Reading a Chaperone's Surface, One Edit at a Time

A phenylalanine closes one of the target's helices, and several side chains of the starting binder gather against it. Around it lie acidic residues, an arginine and a polar loop. The target is a nitrate reductase molybdenum cofactor assembly chaperone from Negativicutes, possibly one domain of it. The binder is a small three-helix protein of 66 residues. All structures and outcomes here are computed, not measured in a laboratory.

Target sequence: MPRGVLLMETNRIQTPLLLTSYLFEYPSADWWEGVPTHAAAVVDVERPQSREVFEEFFGYIGETERQEFEDAYVRAFDFSQNTNLYLTTHNRTDFGKQSEEMLRYKQLFLDAGYDLERELPDYLPALLELAAAVPERTSLHILHEIQPKLELLRDRLIEAKLPYAFLLDVVLTEASALEGRTA

Starting binder sequence: MTRFEKFLEILVDNEEEFLENFDLEFYEKYIELFNRLFGKGGEENFKSPFSEEQIKEIKEELKKRK

Backbone model:
């Protein structure tokens, strides 16, 4: 655990990034087993506004029948191309530009020392986990690189009236607040 | 139930909504792009959206609804 032992830089937005990544994953049986642990981690979210969003989202999970929650997930992220979780698909201008974005995102993982054998580099939960796993400066760089896609996806989630939009607001505001304190 | 099995369950009842919101040709090109950039095994590297075999299964289900 060299980050925590070798006096490495802390990442003050790690917890909100990890929680957001978890909440964007498919609610499999293992995911459901993880809900209590992740809900308990909300107390570690430093910003009260972000903490409130997570509290409300876990409340929504508890108030929603599991089949309904699972159906809503698949409808939003697998059934509709408009809100899918693969960020390069949201700009369909041409495959040349998508190729450049995909390679740029892959480079973010490689520069941090990660190998993407089984994940596409534009998958939102993977990018959020990466941003949570690196020092603050690198985390901000990653979030800035994907920020236009995060904003686009958030806007589409708002239009679709999906509560996942609030989770992207957390990511964007956590990054902005962190940048203001380190600048 | 797997993510893909849940998807197929929903598709059976909602074909029109699916066709309005999902472009299978674009998804096939997306897999082709991934294979070109990262090497063979595109379908093995996808969690979601769907692999080539899953796209084939989607197409078969859509034919049955006619």
């Amino acid at each position: 655990m060299p980050r925590g032992v070798l006096l490495m830089e802390t990442n003050r937005i790690q917890t909100p990034l990890l929680l957001t990544s978890y909440l964007f994953e498919y609610p499999s049986a293992d995911w459901w087993e993880g809900v209590p642990t992740h809900a308990a981690a909300v107390v570690d979210v430093e910003r009260p506004q972000s903490r409130e969003v997570f509290e409300e989202f876990f409340g929504y999970i508890g108030e929603t029948e599991r089949q309904e929650f699972e159906d809503a997930y698949v409808r939003a992220f697998d059934f509709s191309q408009n809100t899918n979780l693969y960020l390069t698909t949201h700009n369909r201008t041409d495959f040349g530009k998508q190729s450049e974005e995909m390679l740029r995102y892959k480079q973010l993982f490689l520069d941090a020392g990660y190998d993407l054998e089984r994940e596409l580099p534009d998958y939102l939960p993977a990018l959020l986990e990466l941003a949570a796993a690196v020092p603050e400066r690198t985390s901000l760089h990653i979030l800035h690189e994907i920020q236009p896609k995060l904003e686009l996806l958030r806007d589409r989630l708002i239009e679709a009236k999906l509560p996942y939009a609030f989770l992207l607001d957390v990511v964007l505001t956590e990054a902005s607040a962190l940048e203001g304190r380190t600048a | 139930m797997t993510r893909f099995e849940k998807f197929l369950e929903i598709l059976v009842d909602n074909e029109e909504e699916f066709l309005e919101n999902f472009d299978l040709e674009f998804y096939e090109k997306y897999i082709e792009l991934f294979n070109r950039l990262f090497g063979k095994g595109g379908e093995e590297n996808f969690k979601s959206p769907f692999s080539e075999e899953q796209i084939k299964e989607i197409k078969e289900e859509l034919k049955k609804r006619k």

The phenylalanine is the target's Phe79. Each design below edits the working design, meaning the best so far. Try answering each question before reading on.

1. Which way does predicted binding move when the starting binder takes K29Q and Y30H, both on helix 3? It improves, and both edits are kept. Lys29 lies against the target's Phe95, while Gln29 hydrogen-bonds to the target's Arg92. Tyr30 touches Tyr86, Thr89, Met102 and Leu120 and hydrogen-bonds to Asp122; His30 keeps only Tyr86 and Leu120. One likely reason is that neutral glutamine sits more easily than lysine near a positive arginine, but the edits are not tested apart.

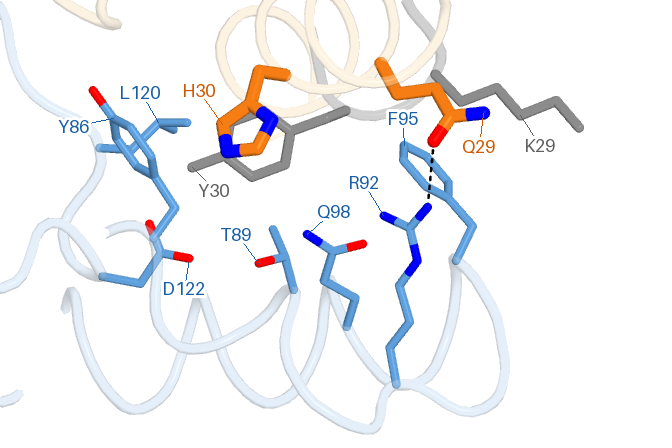
K29Q and Y30H, with the old side chains in gray, the new ones in orange and target residues including Tyr86, Arg92, Phe95 and Asp122 in blue. In every panel, a dashed line is a polar contact in that particular model; the text counts only contacts that most of the models share.

2. A colleague thinks that I10V (helix 1) with F26N and L33I (both helix 3) binds more poorly than the working design; is that so? No, it is predicted to bind more strongly, and all three edits are kept. Val10 and Ile33 hold the same target neighbors as before. At position 26, Phe26 touches Gln81, Asn84 and Thr89; Asn26 keeps Gln81 and its side chain hydrogen-bonds to the backbone of Thr89. A compact polar group probably suits this polar stretch, though the credit cannot be divided among the three.

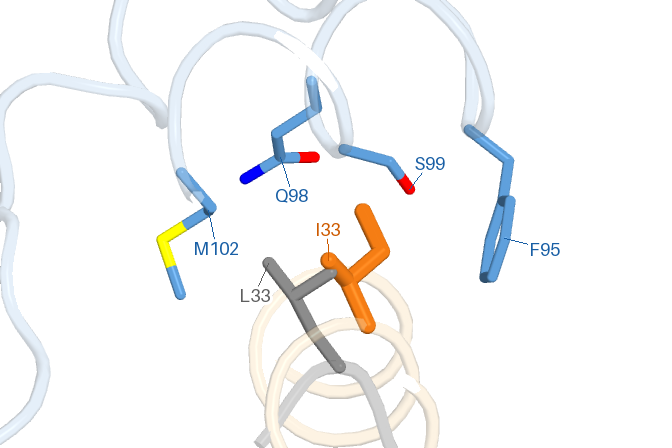
L33I on helix 3 of the binder, shown with Phe95, Gln98, Ser99 and Met102 of the target.

3. How would binding shift if the binder took on F18I, on helix 2? It would probably strengthen, and this single edit is kept. Phe18 rests on the target's Phe79; Ile18 still does, and also reaches Arg75. Elsewhere, binder Arg3 regains Tyr73 and gains a hydrogen bond to Tyr123, while Glu17 loses its salt bridge with Arg75. The contacts pull both ways, but a smaller greasy side chain seems to be enough here.

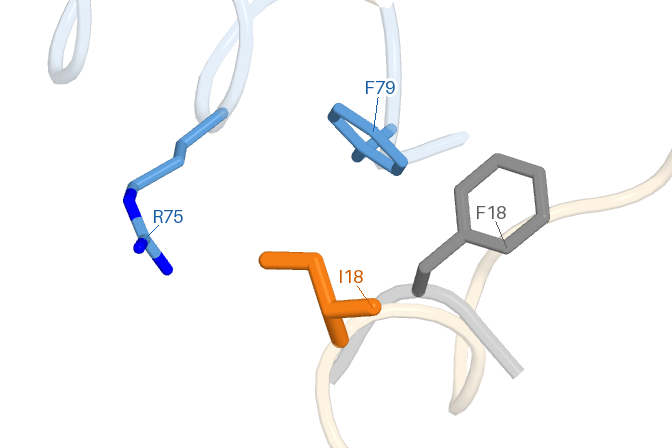
F18I on helix 2 of the binder, shown with Arg75 and Phe79 of the target.

4. In which direction does F7V, on helix 1, take predicted binding? Sharply downward, so the working design stays as it is. Phe7 sits against the target's Asp78 and Phe79. Val7 still touches both and adds Val74, yet binder Arg3 loses Tyr73 and Tyr123, and binder Leu19 comes away from Phe79. Valine is smaller and has no aromatic ring, so it probably fills this spot less well, even with one more neighbor.

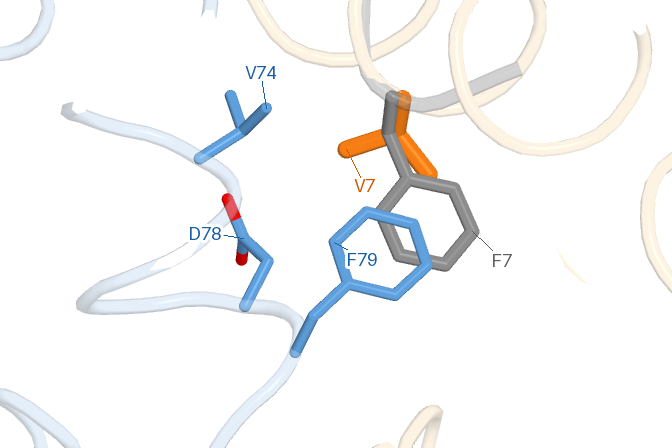
F7V on helix 1 of the binder, shown with Val74, Asp78 and Phe79 of the target.

5. Would a colleague be right to expect poorer binding from N26Q, on helix 3, together with P49I, in a loop? Yes, the prediction is much poorer binding, and neither edit is kept. Gln26 keeps the hydrogen bond to the backbone of the target's Thr89 but loses Gln81. Pro49 leans on Tyr86, whereas Ile49 only grazes it and Asp78. Binder Asn21 also loses its contacts with Ser80 and Gln81. Glutamine is polar like asparagine but longer, which may matter; the pairing leaves the blame unassigned.

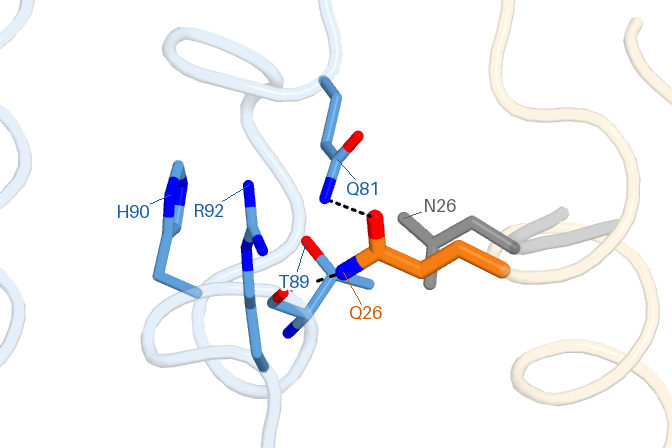
N26Q on helix 3 of the binder, shown with Gln81, Thr89, His90 and Arg92 of the target.

6. What would Y27H, on helix 3, do to binding? It would likely weaken it, and the working design is unchanged. The side chain of Tyr27 hydrogen-bonds to the backbone of the target's Asp78 and to Asn84. His27 gives up both and hydrogen-bonds to Gln81 instead. Binder Phe38 and Phe50 gain contacts, but Leu19 and Asn21 lose theirs. Histidine is smaller than tyrosine, and its one new bond apparently does not make up for the two lost.

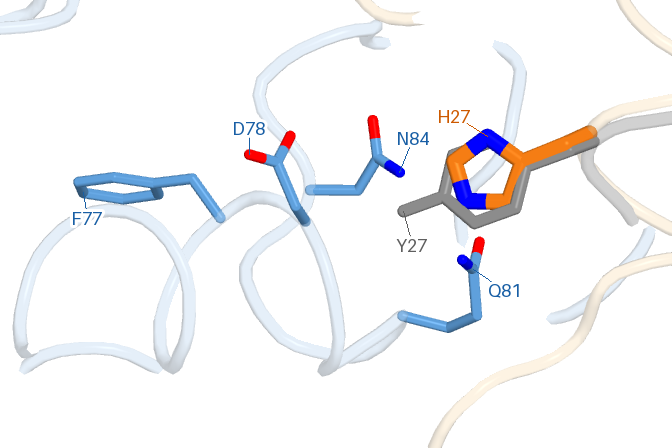
Y27H on helix 3 of the binder, shown with Phe77, Asp78, Gln81 and Asn84 of the target.

7. Which way does predicted binding go with R3K, on helix 1, and D23T, in the loop before helix 3? Far down, and both edits are dropped. Arg3 touches the target's Tyr26 and Tyr73, pairs with Asp78 and hydrogen-bonds to Tyr123. Asp23 forms a salt bridge with Arg92. The variant's placement on the target is too uncertain to compare contacts. Threonine has no charge to offer Arg92, a plausible part of the loss, but R3K is not tested apart from it.

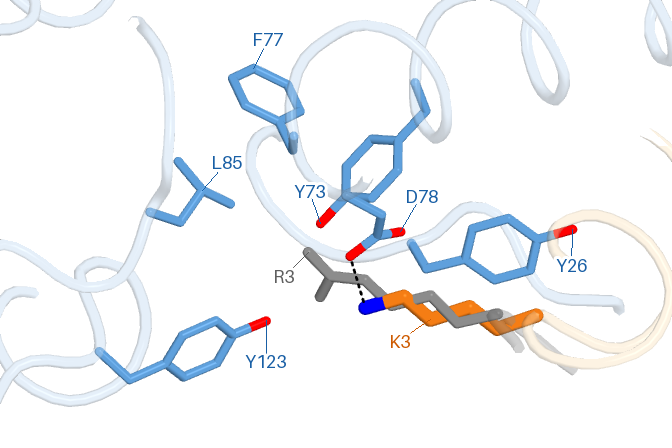
R3K on helix 1 of the binder, shown with Tyr26, Tyr73, Asp78 and Tyr123 of the target.

8. Is it true, as a colleague suspects, that N26Y on helix 3 binds more poorly than the working design? Yes, by a wide margin in the prediction, so Asn26 stays. Tyr26 gives up the target's Gln81 and the hydrogen bond to the backbone of Thr89. In return it hydrogen-bonds to Asn84 and rests against Thr89. Binder Leu19 and Asn21 again lose their contacts. This edit stands alone, so it suggests that a large aromatic side chain is a poor replacement for small, polar asparagine here.

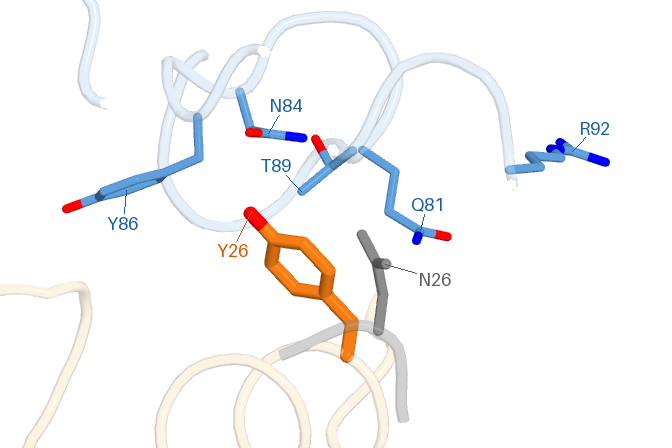
N26Y on helix 3 of the binder, shown with Gln81, Asn84, Thr89 and Arg92 of the target.

9. How would binding respond to F50H, in the loop after helix 3? It would probably weaken greatly, and the working design keeps Phe50. That phenylalanine only brushes the target's Asp78, and His50 has no lasting contact at all. Binder His30 gains Met102, while Leu19 loses Phe79 and Asn21 loses Ser80 and Gln81. So slight a direct contact does not explain so large a predicted loss; the reason remains open.

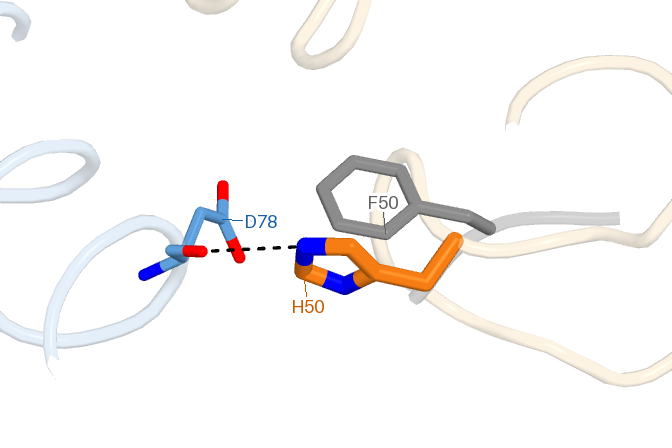
F50H in a loop of the binder, shown with Asp78 of the target.

10. Does predicted binding rise or fall with R3K and L11K, both on helix 1? It falls steeply, and neither edit is kept. Arg3 holds the same four target residues as before: Tyr26, Tyr73, Asp78 and Tyr123. Leu11 rests on Phe79. The variant has no reliable modelled position, so its new contacts cannot be read. Lysine at position 11 would set a charge where a greasy side chain meets an aromatic ring, a likely problem, but R3K again comes with a partner.

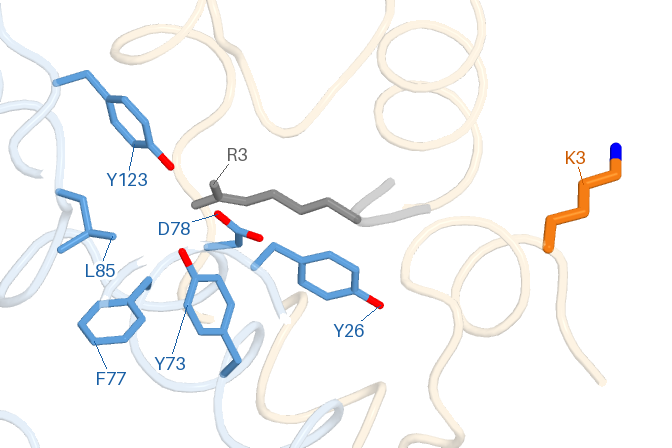
R3K on helix 1, with the variant laid onto the earlier design's pose, near Tyr26, Tyr73, Asp78 and Tyr123 of the target.

11. A colleague expects F7L, on helix 1, with F22M, in the loop after helix 2, to bind more poorly; would you agree? The prediction does, strongly, and the working design stands. Phe7 touches the target's Asp78 and Phe79. Phe22 also lies on Phe79 and shares a backbone-to-backbone hydrogen bond with it. With both changed, the model cannot settle where the binder sits. Leucine and methionine are greasy but not aromatic, so losing two rings beside Phe79 may be the cause.

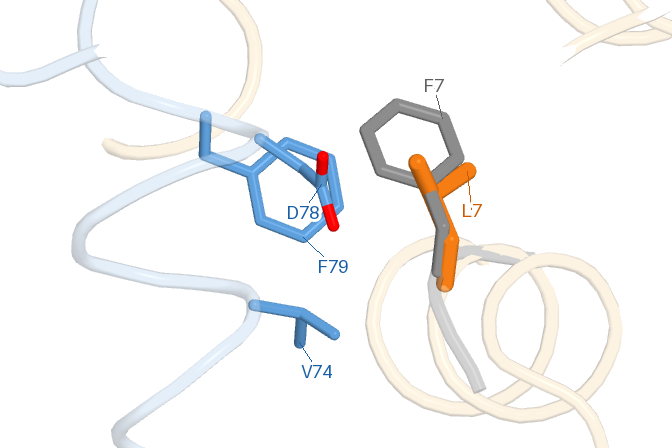
F7L on helix 1 of the binder, shown with Val74, Asp78 and Phe79 of the target.

12. What happens to binding if R3Y and L11Y, both on helix 1, go in together? It would likely weaken badly, and both are set aside. Arg3 pairs with the target's Asp78 and meets Tyr26, Tyr73 and Tyr123, while Leu11 covers Phe79. Once more the variant's placement is unclear, so no new contacts can be listed. Tyrosine lacks the positive charge that arginine offers Asp78, which probably counts against it, though L11Y may share the blame.

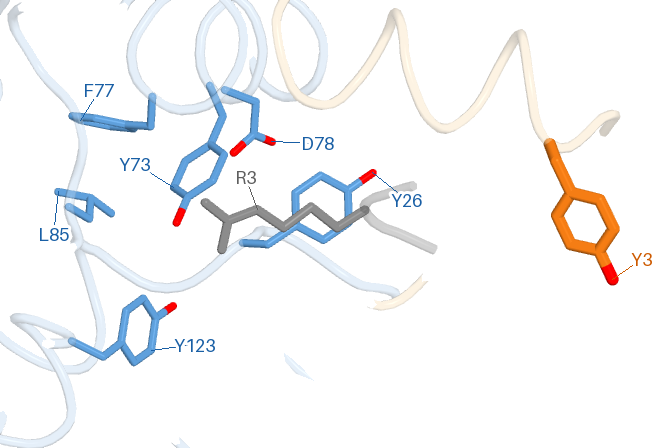
R3Y on helix 1, with the variant laid onto the earlier design's pose, near Tyr26, Tyr73, Asp78 and Tyr123 of the target.

13. Where does predicted binding go when two loop residues change, N21T and P49K? Well below the working design, which is kept. Asn21 touches the target's Ser80 and shares a backbone-to-backbone hydrogen bond with Gln81; Thr21 keeps neither. Lys49 still rests on Tyr86, as Pro49 does. The whole binder also moves on the target, and binder Ile18 and Leu19 lose Phe79. The lost contacts fit the weaker prediction, but they do not show which edit causes the move.

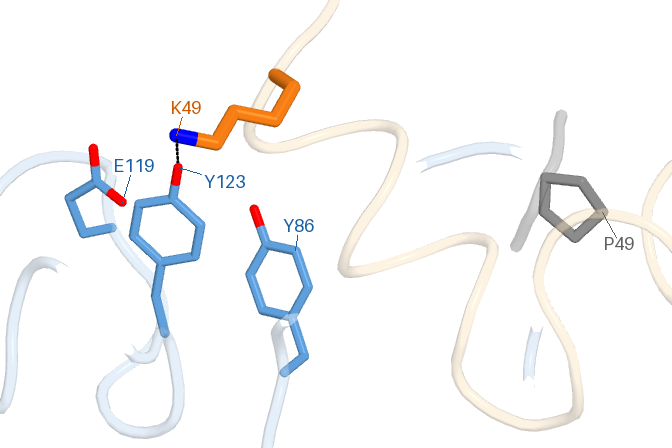
P49K in a loop, with the old binder laid onto the new pose, near Tyr86, Glu119 and Tyr123 of the target.

14. Is a colleague correct that K6H, on helix 1, binds less well than the working design? Yes, binding is predicted to be weaker, and Lys6 remains. Lys6 forms salt bridges with the target's Glu70 and Asp71 and touches Tyr26 and Val74. His6 keeps most of these neighbors and hydrogen-bonds to Tyr26 and Asp71, but both salt bridges go. Histidine is mostly uncharged at neutral pH, so it is probably a weaker partner for two acids.

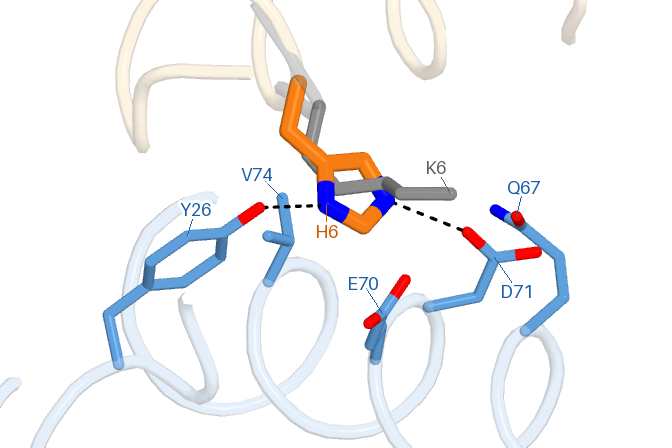
K6H on helix 1 of the binder, shown with Tyr26, Glu70, Asp71 and Val74 of the target.

15. How would binding change with N26F and H30Y, which return two helix 3 positions to their starting residues? It would probably weaken severely, and neither edit is kept. Phe26 touches the target's Gln81, Thr89 and Arg92 but loses the hydrogen bond to the backbone of Thr89. Tyr30 keeps His30's contacts, including the hydrogen bond to Asp122, and adds Met102. More contact does not mean a better prediction here; the loss of a polar side chain at 26 may weigh more.

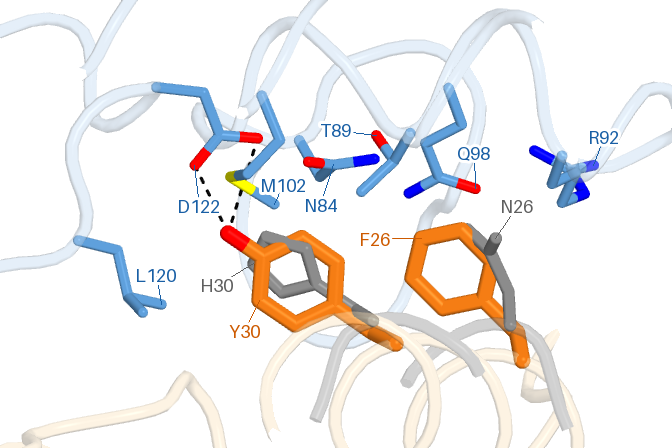
N26F and H30Y on helix 3, shown with Thr89, Arg92, Met102, Leu120 and Asp122 of the target.

16. In what direction do F34A and R36E, both on helix 3, move predicted binding? Upward, and both join the working design. Phe34 rests on the target's Leu120, and so does the much smaller Ala34. Arg36 lies against Phe95, which Glu36 hardly meets. Binder His30 and Phe38 both gain Met102, and Phe50 gains Asp78, while Tyr27 loses Asn84. A bulky ring seems unnecessary at 34, but the edits come as a pair and the gain belongs to both.

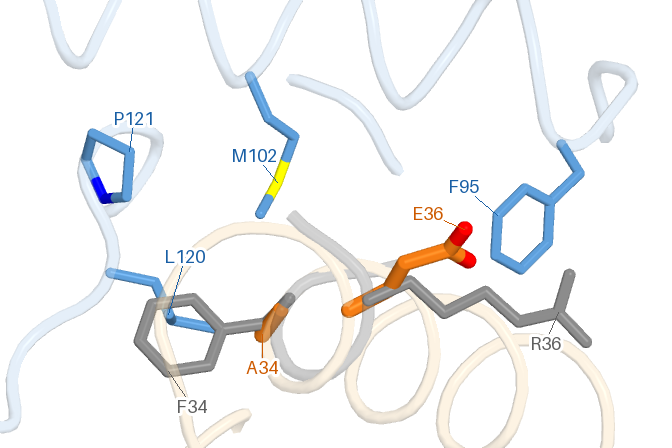
F34A and R36E on helix 3 of the binder, shown with Phe95, Met102, Leu120 and Pro121 of the target.

17. Would a colleague be right that F7V (helix 1), Y27H (helix 3) and E43K (a loop) together bind more poorly? Yes, far more poorly by prediction, and none is kept. Val7 touches the target's Val74, Asp78 and Phe79, one more than Phe7 does. Tyr27's hydrogen bond to the backbone of Asp78 shrinks to a glancing touch from His27. Position 43 has no lasting target contact either way. The result fits the losses seen when F7V and Y27H are each tried alone.

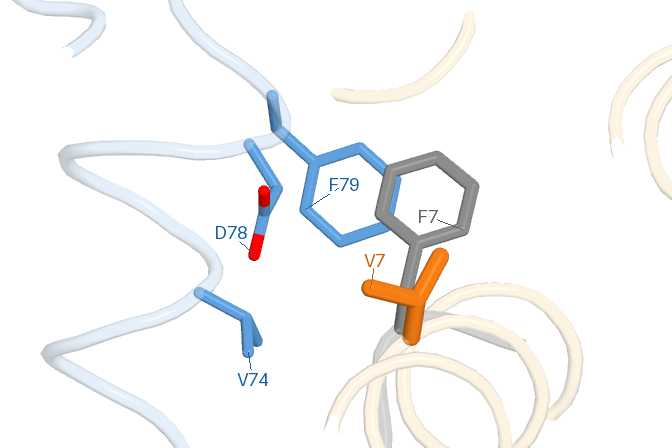
F7V on helix 1 of the binder, shown with Val74, Asp78 and Phe79 of the target.

18. What would F4E (helix 1), Y27H (helix 3) and E43K (a loop) do to binding? They would likely weaken it greatly, and the working design is left alone. Neither position 4 nor position 43 has a lasting target contact before or after. His27 drops the hydrogen bond to the backbone of the target's Asp78 and only skims Gln81. Y27H alone is also predicted to hurt, but the contacts do not show what F4E or E43K adds.

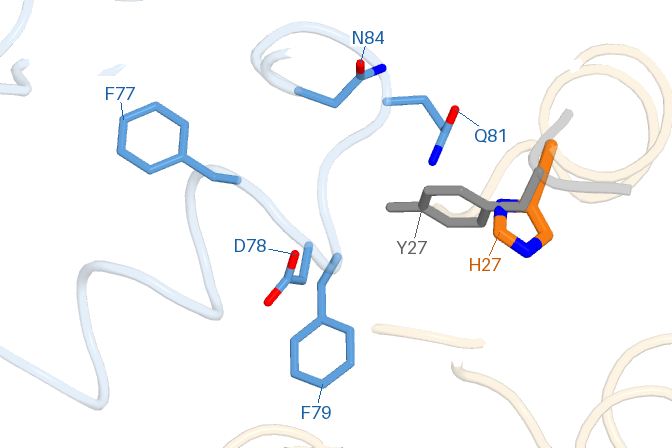
Y27H on helix 3 of the binder, shown with Asp78, Phe79, Gln81 and Asn84 of the target.

The best design overall is the one that gains F34A and R36E. It also carries K29Q, Y30H, I10V, F26N, L33I and F18I, and is predicted to bind far better than the start.

Final binder sequence: MTRFEKFLEVLVDNEEEILENFDLENYEQHIEIANELFGKGGEENFKSPFSEEQIKEIKEELKKRK

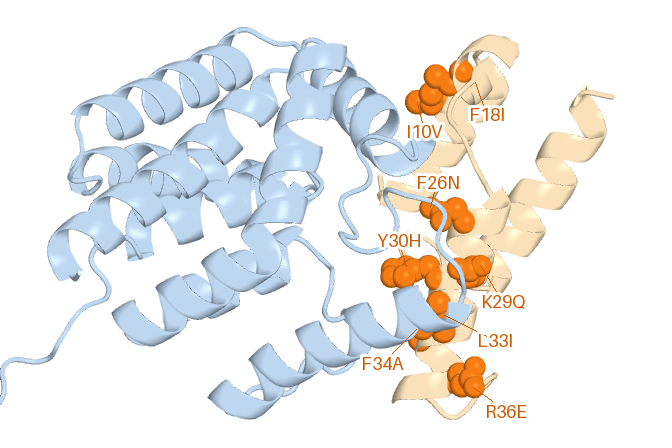
The whole final complex, with the target in pale blue, the binder in pale orange and the side chains that differ from the start as orange spheres.

What does this target want from a binder? Around its Phe79, the predictions favor greasy side chains of the right size. Phenylalanine at binder position 7 has the firmest support, since valine alone does much worse; isoleucine beats phenylalanine at 18. Leu11 and Phe22 also belong to this patch, but their replacements are tested only in company.

Beside the target's acids, the predictions favor positive charge. Lysine at 6 outdoes histidine near Glu70 and Asp71. Arginine at 3 faces Asp78, and every design that replaces it fares far worse, though never as a lone edit. Asp23 offers the opposite charge to Arg92, with the same caution.

Along the polar loop, asparagine at 26 is favored: tyrosine alone is much worse, and glutamine and phenylalanine also fail in company. Tyrosine at 27 is preferred to histidine. Farther along helix 3, Gln29, His30, Ile33, Ala34 and Glu36 all arrive in winning groups, so their separate worth is unknown.

The predictions advise against trimming the ring at 7, placing a bulky aromatic at 26 or giving up the charge at 6. They also favor leaving Phe50 alone, despite its slight contact. Last, a longer list of contacts is not proof of a better binder: several designs gain neighbors and are still predicted to bind worse.